Researcher: The target is 7,8-dihydroneopterin aldolase from unclassified Candidatus Peregrinibacteria.

Target sequence: MDTIHIEDLMLSTCIGITDEERSKPQTVKISVWLRTDISKAAKTDDINDTIDYAEVAKQIQILGKQERKTIERFAEDISQMILQKFDTNDVSVSVRKYCLEETDSVAITIHRSLTS

Starting minibinder: GESASEKIREFMRENFPPPSASSVSSMSAEEMKRRRETVKSMREYGEEELAKAGFDYDDLEGDDFVLLEFAAPDMEEFKRKAAALIELLKAAQ

In silico complex, binder last:
């Protein structure tokens, strides 16, 4: 199955376990893998025959306006939004946060697919 | 007191997360097709109700409606939350 990949969408969101951490926005990076068949759009050259990845990115940025404690919850919310609003039955989401001195970043990557 | 903007932020925080988030990953493709149709209907209803209230769905106020489309488990809850949010938006003018 073909994949549309949104790599490292940067956004600012209030996220963290403690109230102090959540009080200031943090930049996170979000990657998304949308499993979909691109064969029709490849023939028609028409955005209506594929998933509008710019709209996916916009919806993710809107979701980021809500506060959360964990990157796991943000990844779950993104995957559920995509499955509910876009024509794909299989999505992977990665959320990367830069919050520990001992490492460059921490990330969660989840995979969600609809059952038949 | 809270400003009108603070009341809207509190409302959005209280009405998030969506109650059905964990159950969506267990849905069949057919069940999800119906959910997508419901979410599209929420969008159409929300656009109309915002316009009636004098707001534009493409402005910042519309973003809160986009969040409610995701958060609401069904059309009944969406209509209830949308009405409450519109009252807060009117009070903020």
């Amino acid at each position: 199955m073909d994949t549309i990949h949104i790599e490292d969408l940067m956004l600012s969101t209030c996220i963290g376990i403690t109230d102090e951490e959540r009080s200031k926005p943090q930049t996170v990076k979000i990657s998304v893998w949308l499993r979909t068949d691109i064969s029709k759009a490849a023939k028609t050259d028409d955005i209506n025959d594929t998933i509008d990845y710019a709209e996916v990115a916009k919806q993710i940025q809107i979701l980021g306006k809500q506060e959360r404690k964990t990157i796991e919850r943000f990844a779950e919310d993104i995957s559920q939004m995509i499955l509910q609003k876009f024509d794909t039955n299989d999505v992977s989401v990665s959320v990367r946060k830069y919050c520990l001195e001992e490492t460059d970043s921490v990330a969660i990557t989840i995979h969600r697919s609809l059952t038949s | 007191g809270e400003s009108a903007s603070e009341k809207i932020r509190e409302f959005m925080r209280e009405n998030f997360p969506p109650p059905s988030a964990s159950s969506v990953s267990s849905m069949s493709a057919e069940e999800m097709k119906r959910r997508r149709e419901t979410v599209k209907s929420m969008r159409e209803y929300g656009e109309e109700e915002l316009a009636k209230a004098g707001f534009d769905y493409d402005d910042l106020e519309g973003d809160d409606f986009v969040l409610l489309e995701f958060a609401a488990p069904d059309m009944e809850e969406f209509k209830r939350k949308a009405a409450a949010l519109i009252e807060l938006l009117k009070a903020a003018q």

Modeller: All structures and binding effects here are computed estimates that only experiments could confirm.

Researcher: The first trial is R35S, in the binder's third helix. What happens?

Modeller: It gives a predicted loss. The binder's Arg35 hydrogen-bonds to the target's Gln84 and lies against it, whereas serine hardly reaches it. Binder Val39 picks up contact with Gln84, but apparently cannot replace the long polar side chain.

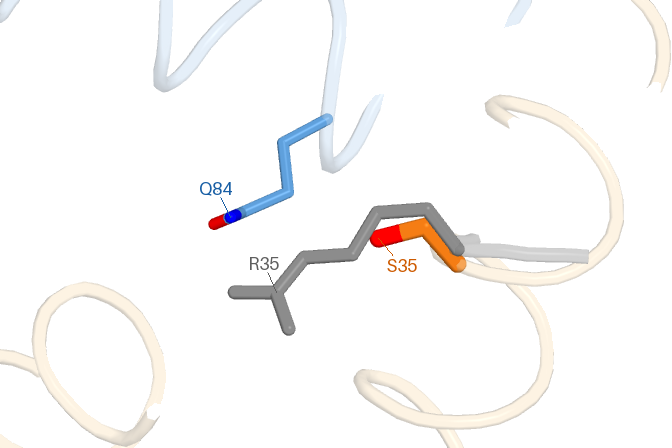
R35S beside target Gln84, with the old side chain gray, the new one orange and the target blue. Dashes in these pictures mark polar contacts in a single prediction; the text follows the consensus of the predictions, so the two can differ.

Researcher: What about F16A and P17V in a loop, with L67R and F70M in the fourth helix?

Modeller: Together they bring a predicted loss. Both loop positions lose touch with the target. Arg67 hydrogen-bonds to target Gln66 but gives up leucine's contacts with Ile62 and Leu63, while Met70 loses the ring's contacts with target Leu63, Asp77 and Gln80. Less nonpolar packing may be the cause, though no substitution is isolated.

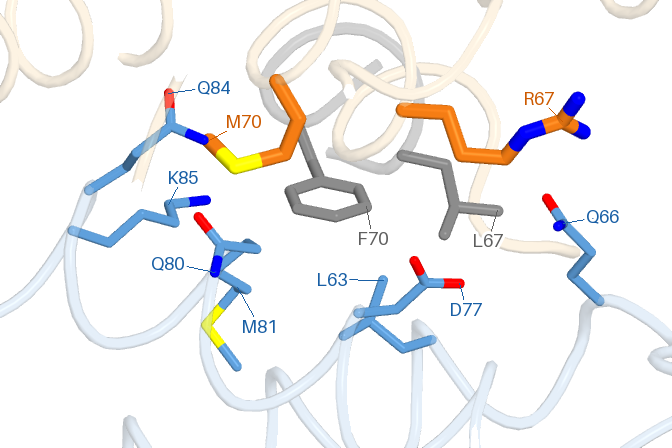
F70M and L67R with target Leu63, Gln66, Met81 and nearby residues.

Researcher: And F16V, M27E, V39I and D63M?

Modeller: The predicted loss is large. Originally, binder Phe16 rests on target Leu63 and Gln66, Met27 grazes Leu114 and Thr115, Val39 meets Lys85, and Asp63 forms a salt bridge with Lys65. Methionine cannot make that bridge, but the variant has no reliably modelled position on the target, so the cause stays open.

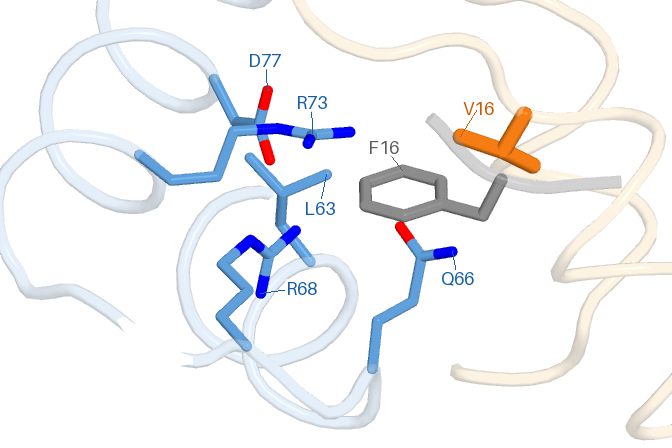
F16V with target Leu63, Gln66 and their neighbours.

Researcher: What does M12L do in the first helix?

Modeller: Predicted binding is essentially unchanged. Either nonpolar side chain only brushes target Gln66, so the starting sequence stays.

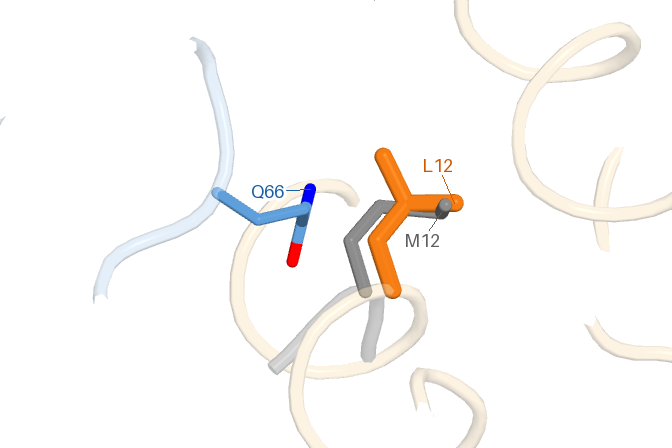
M12L near target Gln66.

Researcher: How do A29R and V66S fare, in the third and fourth helices?

Modeller: They yield a predicted gain, making this the best design so far. Ala29 has a backbone hydrogen bond with target Thr115. The longer Arg29 extends along the target's Asn89, Leu114 and Ser116 and hydrogen-bonds to the Leu114 backbone. Binder Ser66 keeps valine's contact with target Ile62 and adds a hydrogen bond to Lys85 involving the backbone. Either could contribute, and both are carried forward.

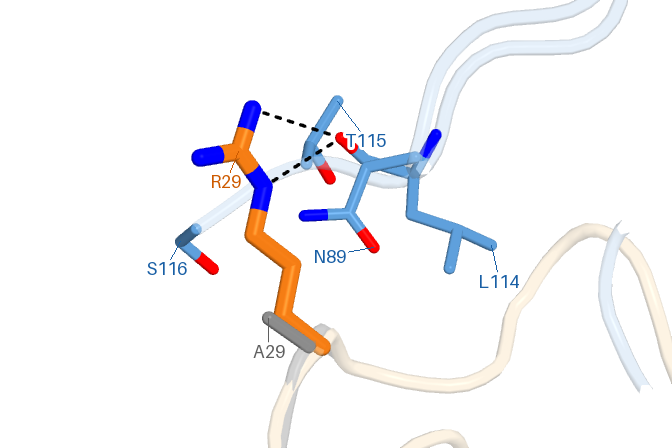
A29R with target Asn89, Leu114, Thr115 and Ser116.

Researcher: What if that design takes F16A alone?

Modeller: A predicted gain results, and Ala16 is kept. The ring's packing against target Leu63 and Gln66 gives way to a backbone hydrogen bond with Gln66, and binder Pro18 now rests against Gln66 and Asp77. The small side chain may let the loop settle closer. F16A also appears in the second trial, which shows how a group's result can conceal one substitution's value.

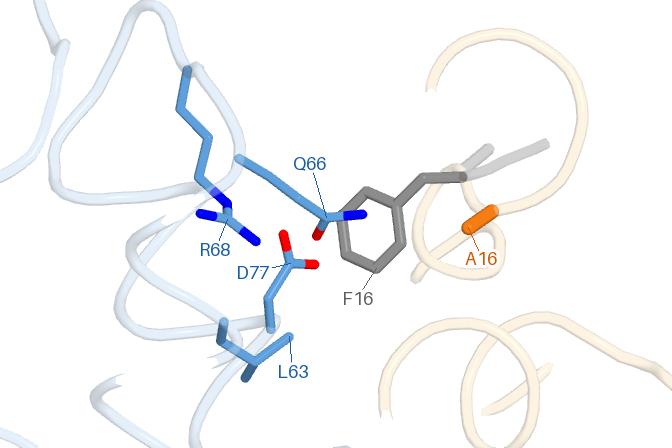
F16A with target Leu63, Gln66, Arg68 and Asp77.

Researcher: Next come S25T, in the second helix, and F70Y.

Modeller: That pair produces a predicted loss. Ser25 only skims target Gln80, while Thr25 reaches Arg112. Tyr70 keeps target Leu63 and Met81 but loses Asp77, Gln80 and Gln84, and binder Arg29 trades contact with Thr115 for a backbone hydrogen bond to Ser116. Tyrosine's hydroxyl may fit this partly nonpolar site poorly, though Thr25 could share responsibility.

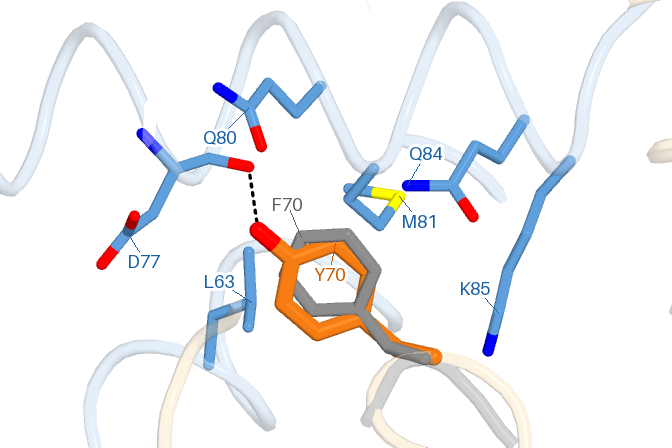
F70Y with target Leu63, Met81, Gln84 and surrounding residues.

Researcher: What about S5E, P17E, S25R and E61A?

Modeller: This is a predicted gain, and all four enter the best design so far. Arg25 reaches much further than serine, lying against target Glu76 and Arg112 and forming a salt bridge with Glu76. That attraction plausibly outweighs the nearby positive charge of Arg112. Binder Glu17 just brushes target Arg73, and positions 5 and 61 have no lasting target contact before or after. Arg25 is the likeliest contributor, but it is not tested alone.

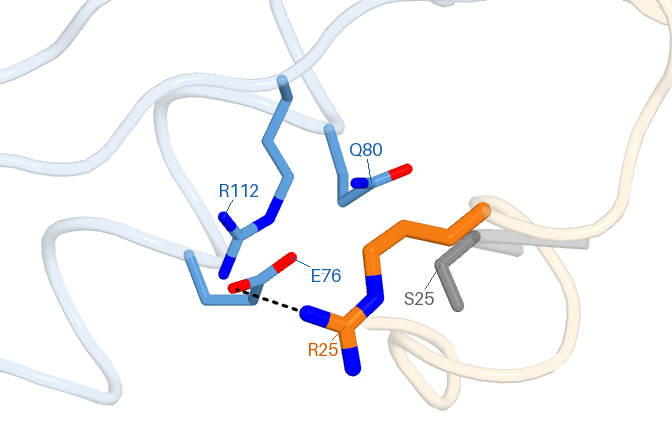
S25R with target Glu76, Gln80 and Arg112.

Researcher: And E37A with V39I, both in the third helix?

Modeller: There is no appreciable predicted change, so neither is kept. Binder position 37 stays clear of the target. The larger Ile39 adds target Gln84 to valine's contact with Lys85, while binder Phe70 loses Asp77. These small shifts may cancel.

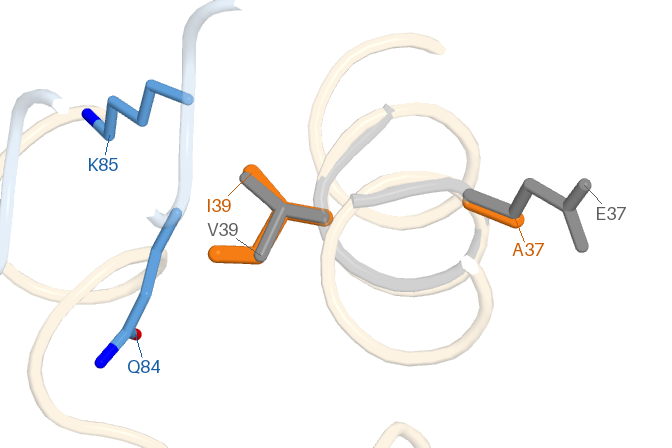
V39I and E37A, with target Gln84 and Lys85.

Researcher: Suppose we combine R29L, M32L, D63I and F70Y.

Modeller: A large predicted loss follows. Leu29 lacks arginine's hydrogen bond to the target's Leu114 backbone, and Leu32 loses methionine's contact with target Leu83. Ile63 still touches target Ile62 and Lys65 but has no charge for the salt bridge. Tyr70 retains most of the ring's contacts and hydrogen-bonds to the target's Asp77 backbone, so the lost polar interactions at 29 and 63 may matter more.

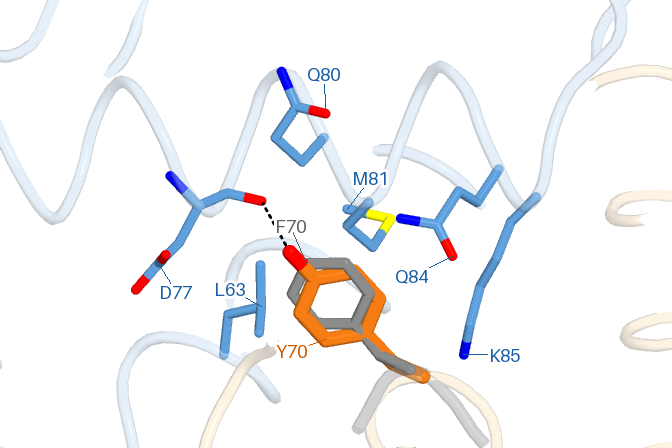
F70Y with target Leu63, Asp77, Gln80, Met81, Gln84 and Lys85.

Researcher: How does the binder respond to V24Q, R25K, R29V and R36N?

Modeller: With a large predicted loss. Gln24 loses valine's contact with target Gln80, and Lys25, though still positive, does not hold the Glu76 salt bridge. Val29 touches less of the target's tail. Binder Arg36 normally hydrogen-bonds to the backbone of target Leu83, Phe86 and Thr88, bonds to Asn89 and pairs with Asp87. The shorter, neutral Asn36 bonds only to the Leu83 and Gln84 backbone. Arginine's reach and branched, hydrogen-donating tip seem well suited to this loop.

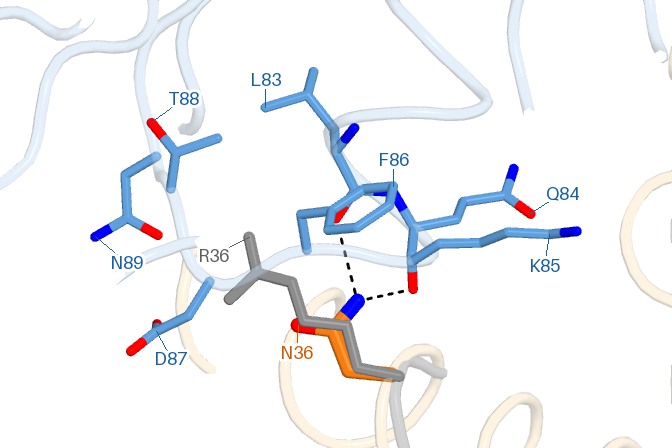
R36N with the target stretch from Leu83 to Asn89.

Researcher: What about R25F, R36Y, L67M and F70W?

Modeller: Here the predicted loss is large. Phe25 lies against target Glu76, Gln80 and Arg112, and Tyr36 against Lys85, Phe86 and Asp87, but the salt bridges and Arg36's hydrogen bonds are gone. Met67 and Trp70 touch the same target residues as their predecessors. Binder Pro18 and Arg29 also lose contacts. Aromatic bulk probably cannot replace arginine's polar chemistry, although unchanged partners do not clear the other two substitutions.

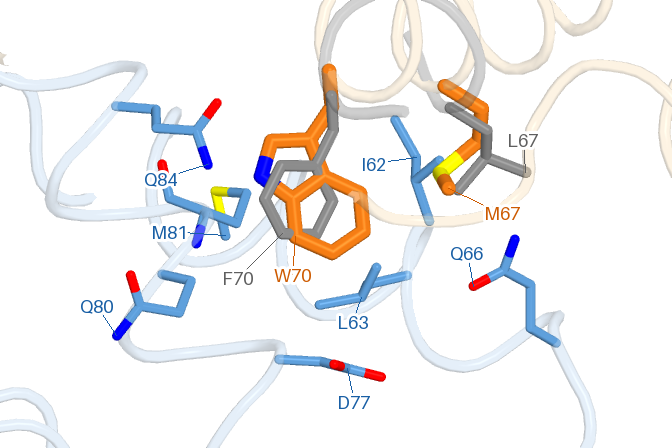
F70W and L67M with target Ile62, Leu63, Met81 and neighbouring residues.

Researcher: And R25S with S66F?

Modeller: They give a large predicted loss. Returning to Ser25 removes the contacts with target Glu76 and Arg112. Phe66 spreads across target Gln59, Ile62, Met81 and Lys85 but loses the hydrogen bond to Lys85. Even moving binder Arg43 away from the like-charged Lys85 does not compensate. The missing salt bridge and crowding by the ring are both plausible causes.

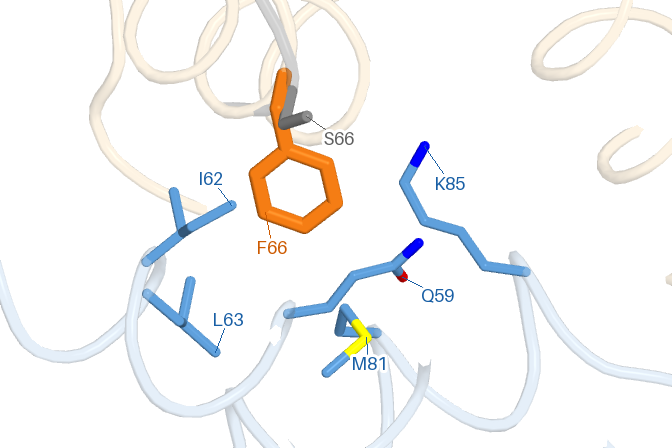
S66F with target Gln59, Ile62, Leu63, Met81 and Lys85.

Researcher: What comes of R35L, V39R, L67I and E69D?

Modeller: Another large predicted loss, with no dependable model of the complex, so any explanation is tentative. Leucine cannot make Arg35's side-chain hydrogen bond to target Gln84. Arg39 would put positive charge near target Lys85, while Asp69 has less reach than the glutamate that pairs with that lysine. Ile67 changes the shape presented to target Ile62 and Leu63.

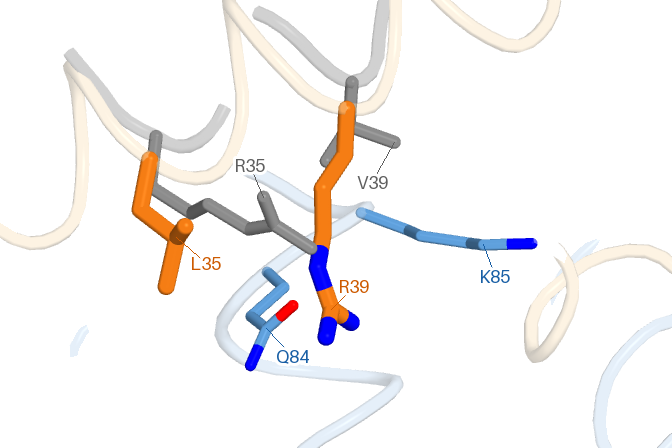
V39R and R35L near target Gln84 and Lys85, with the variant laid onto the earlier design's pose.

Researcher: What does E2L do, at the binder's N-terminal end?

Modeller: The prediction hardly moves. Neither glutamate nor leucine makes lasting contact with the target, so Glu2 stays.

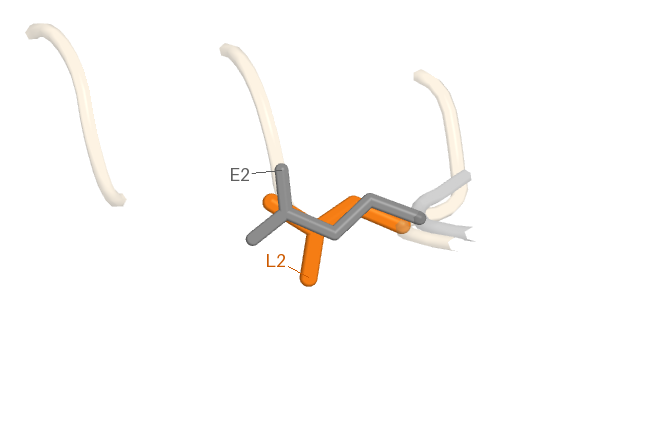
E2L, with no target residue close enough to be drawn.

Researcher: And A16Q, R29L, V39L and L67N?

Modeller: The set causes a large predicted loss. Gln16 touches target Gln66 without the backbone hydrogen bond, Leu29 only grazes Asn89 and Leu114, and Leu39 shifts from Lys85 to Gln84. Polar Asn67 hydrogen-bonds to the target's Ile62 backbone but leaves Leu63 and Gln66. Binder Glu17 gains a salt bridge with target Arg73, while Glu69 loses its bridge with Lys85 and Arg36 its bond to Phe86. The damage appears spread across the interface.

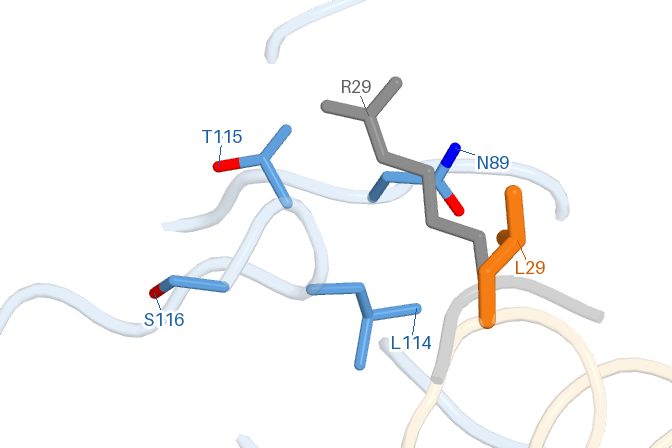
R29L with target Asn89, Leu114, Thr115 and Ser116.

Researcher: Which design is best overall?

Modeller: The one from the eighth trial, carrying S5E, F16A, P17E, S25R, A29R, E61A and V66S. It shows a large predicted gain over the start, with a confidently modelled interface.

Final sequence: GESAEEKIREFMRENAEPPSASSVRSMSREEMKRRRETVKSMREYGEEELAKAGFDYDDLAGDDFSLLEFAAPDMEEFKRKAAALIELLKAAQ

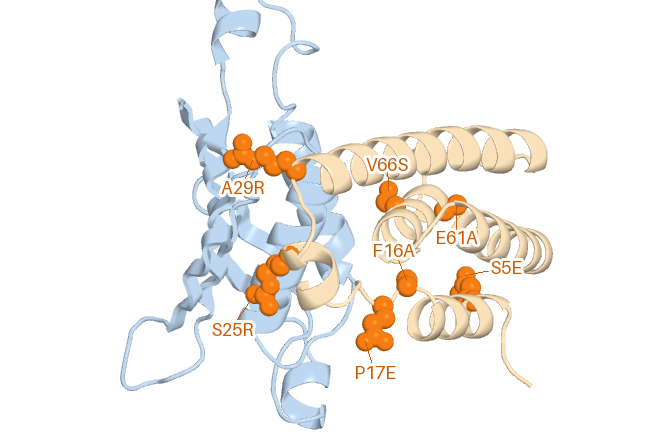
The final complex, with the target pale blue, the binder pale orange and side chains that differ from the start as orange spheres.

Researcher: So what does this target want from a binder?

Modeller: The predictions favor nonpolar packing supported by long polar side chains. Binder Leu67 and Phe70 cover the target's helical surface around Ile62, Leu63 and Met81, while Met32 meets Leu83 and Leu114. Arginines suit binder positions 25, 29, 35 and 36, facing target Glu76, the tail around Leu114, Gln84 and the Phe86 to Asn89 loop, respectively. Binder Asp63 and Glu69 complement target Lys65 and Lys85. Small residues are favored at binder positions 16 and 66, with valine or isoleucine at 39.

The predictions argue against shortening those arginines or making them nonpolar, removing the acidic partners, putting polar groups at 67 or adding bulk at 66. Only Ala16 and Arg35 are supported by single substitutions, so the other preferences are inferred from contacts and combined changes.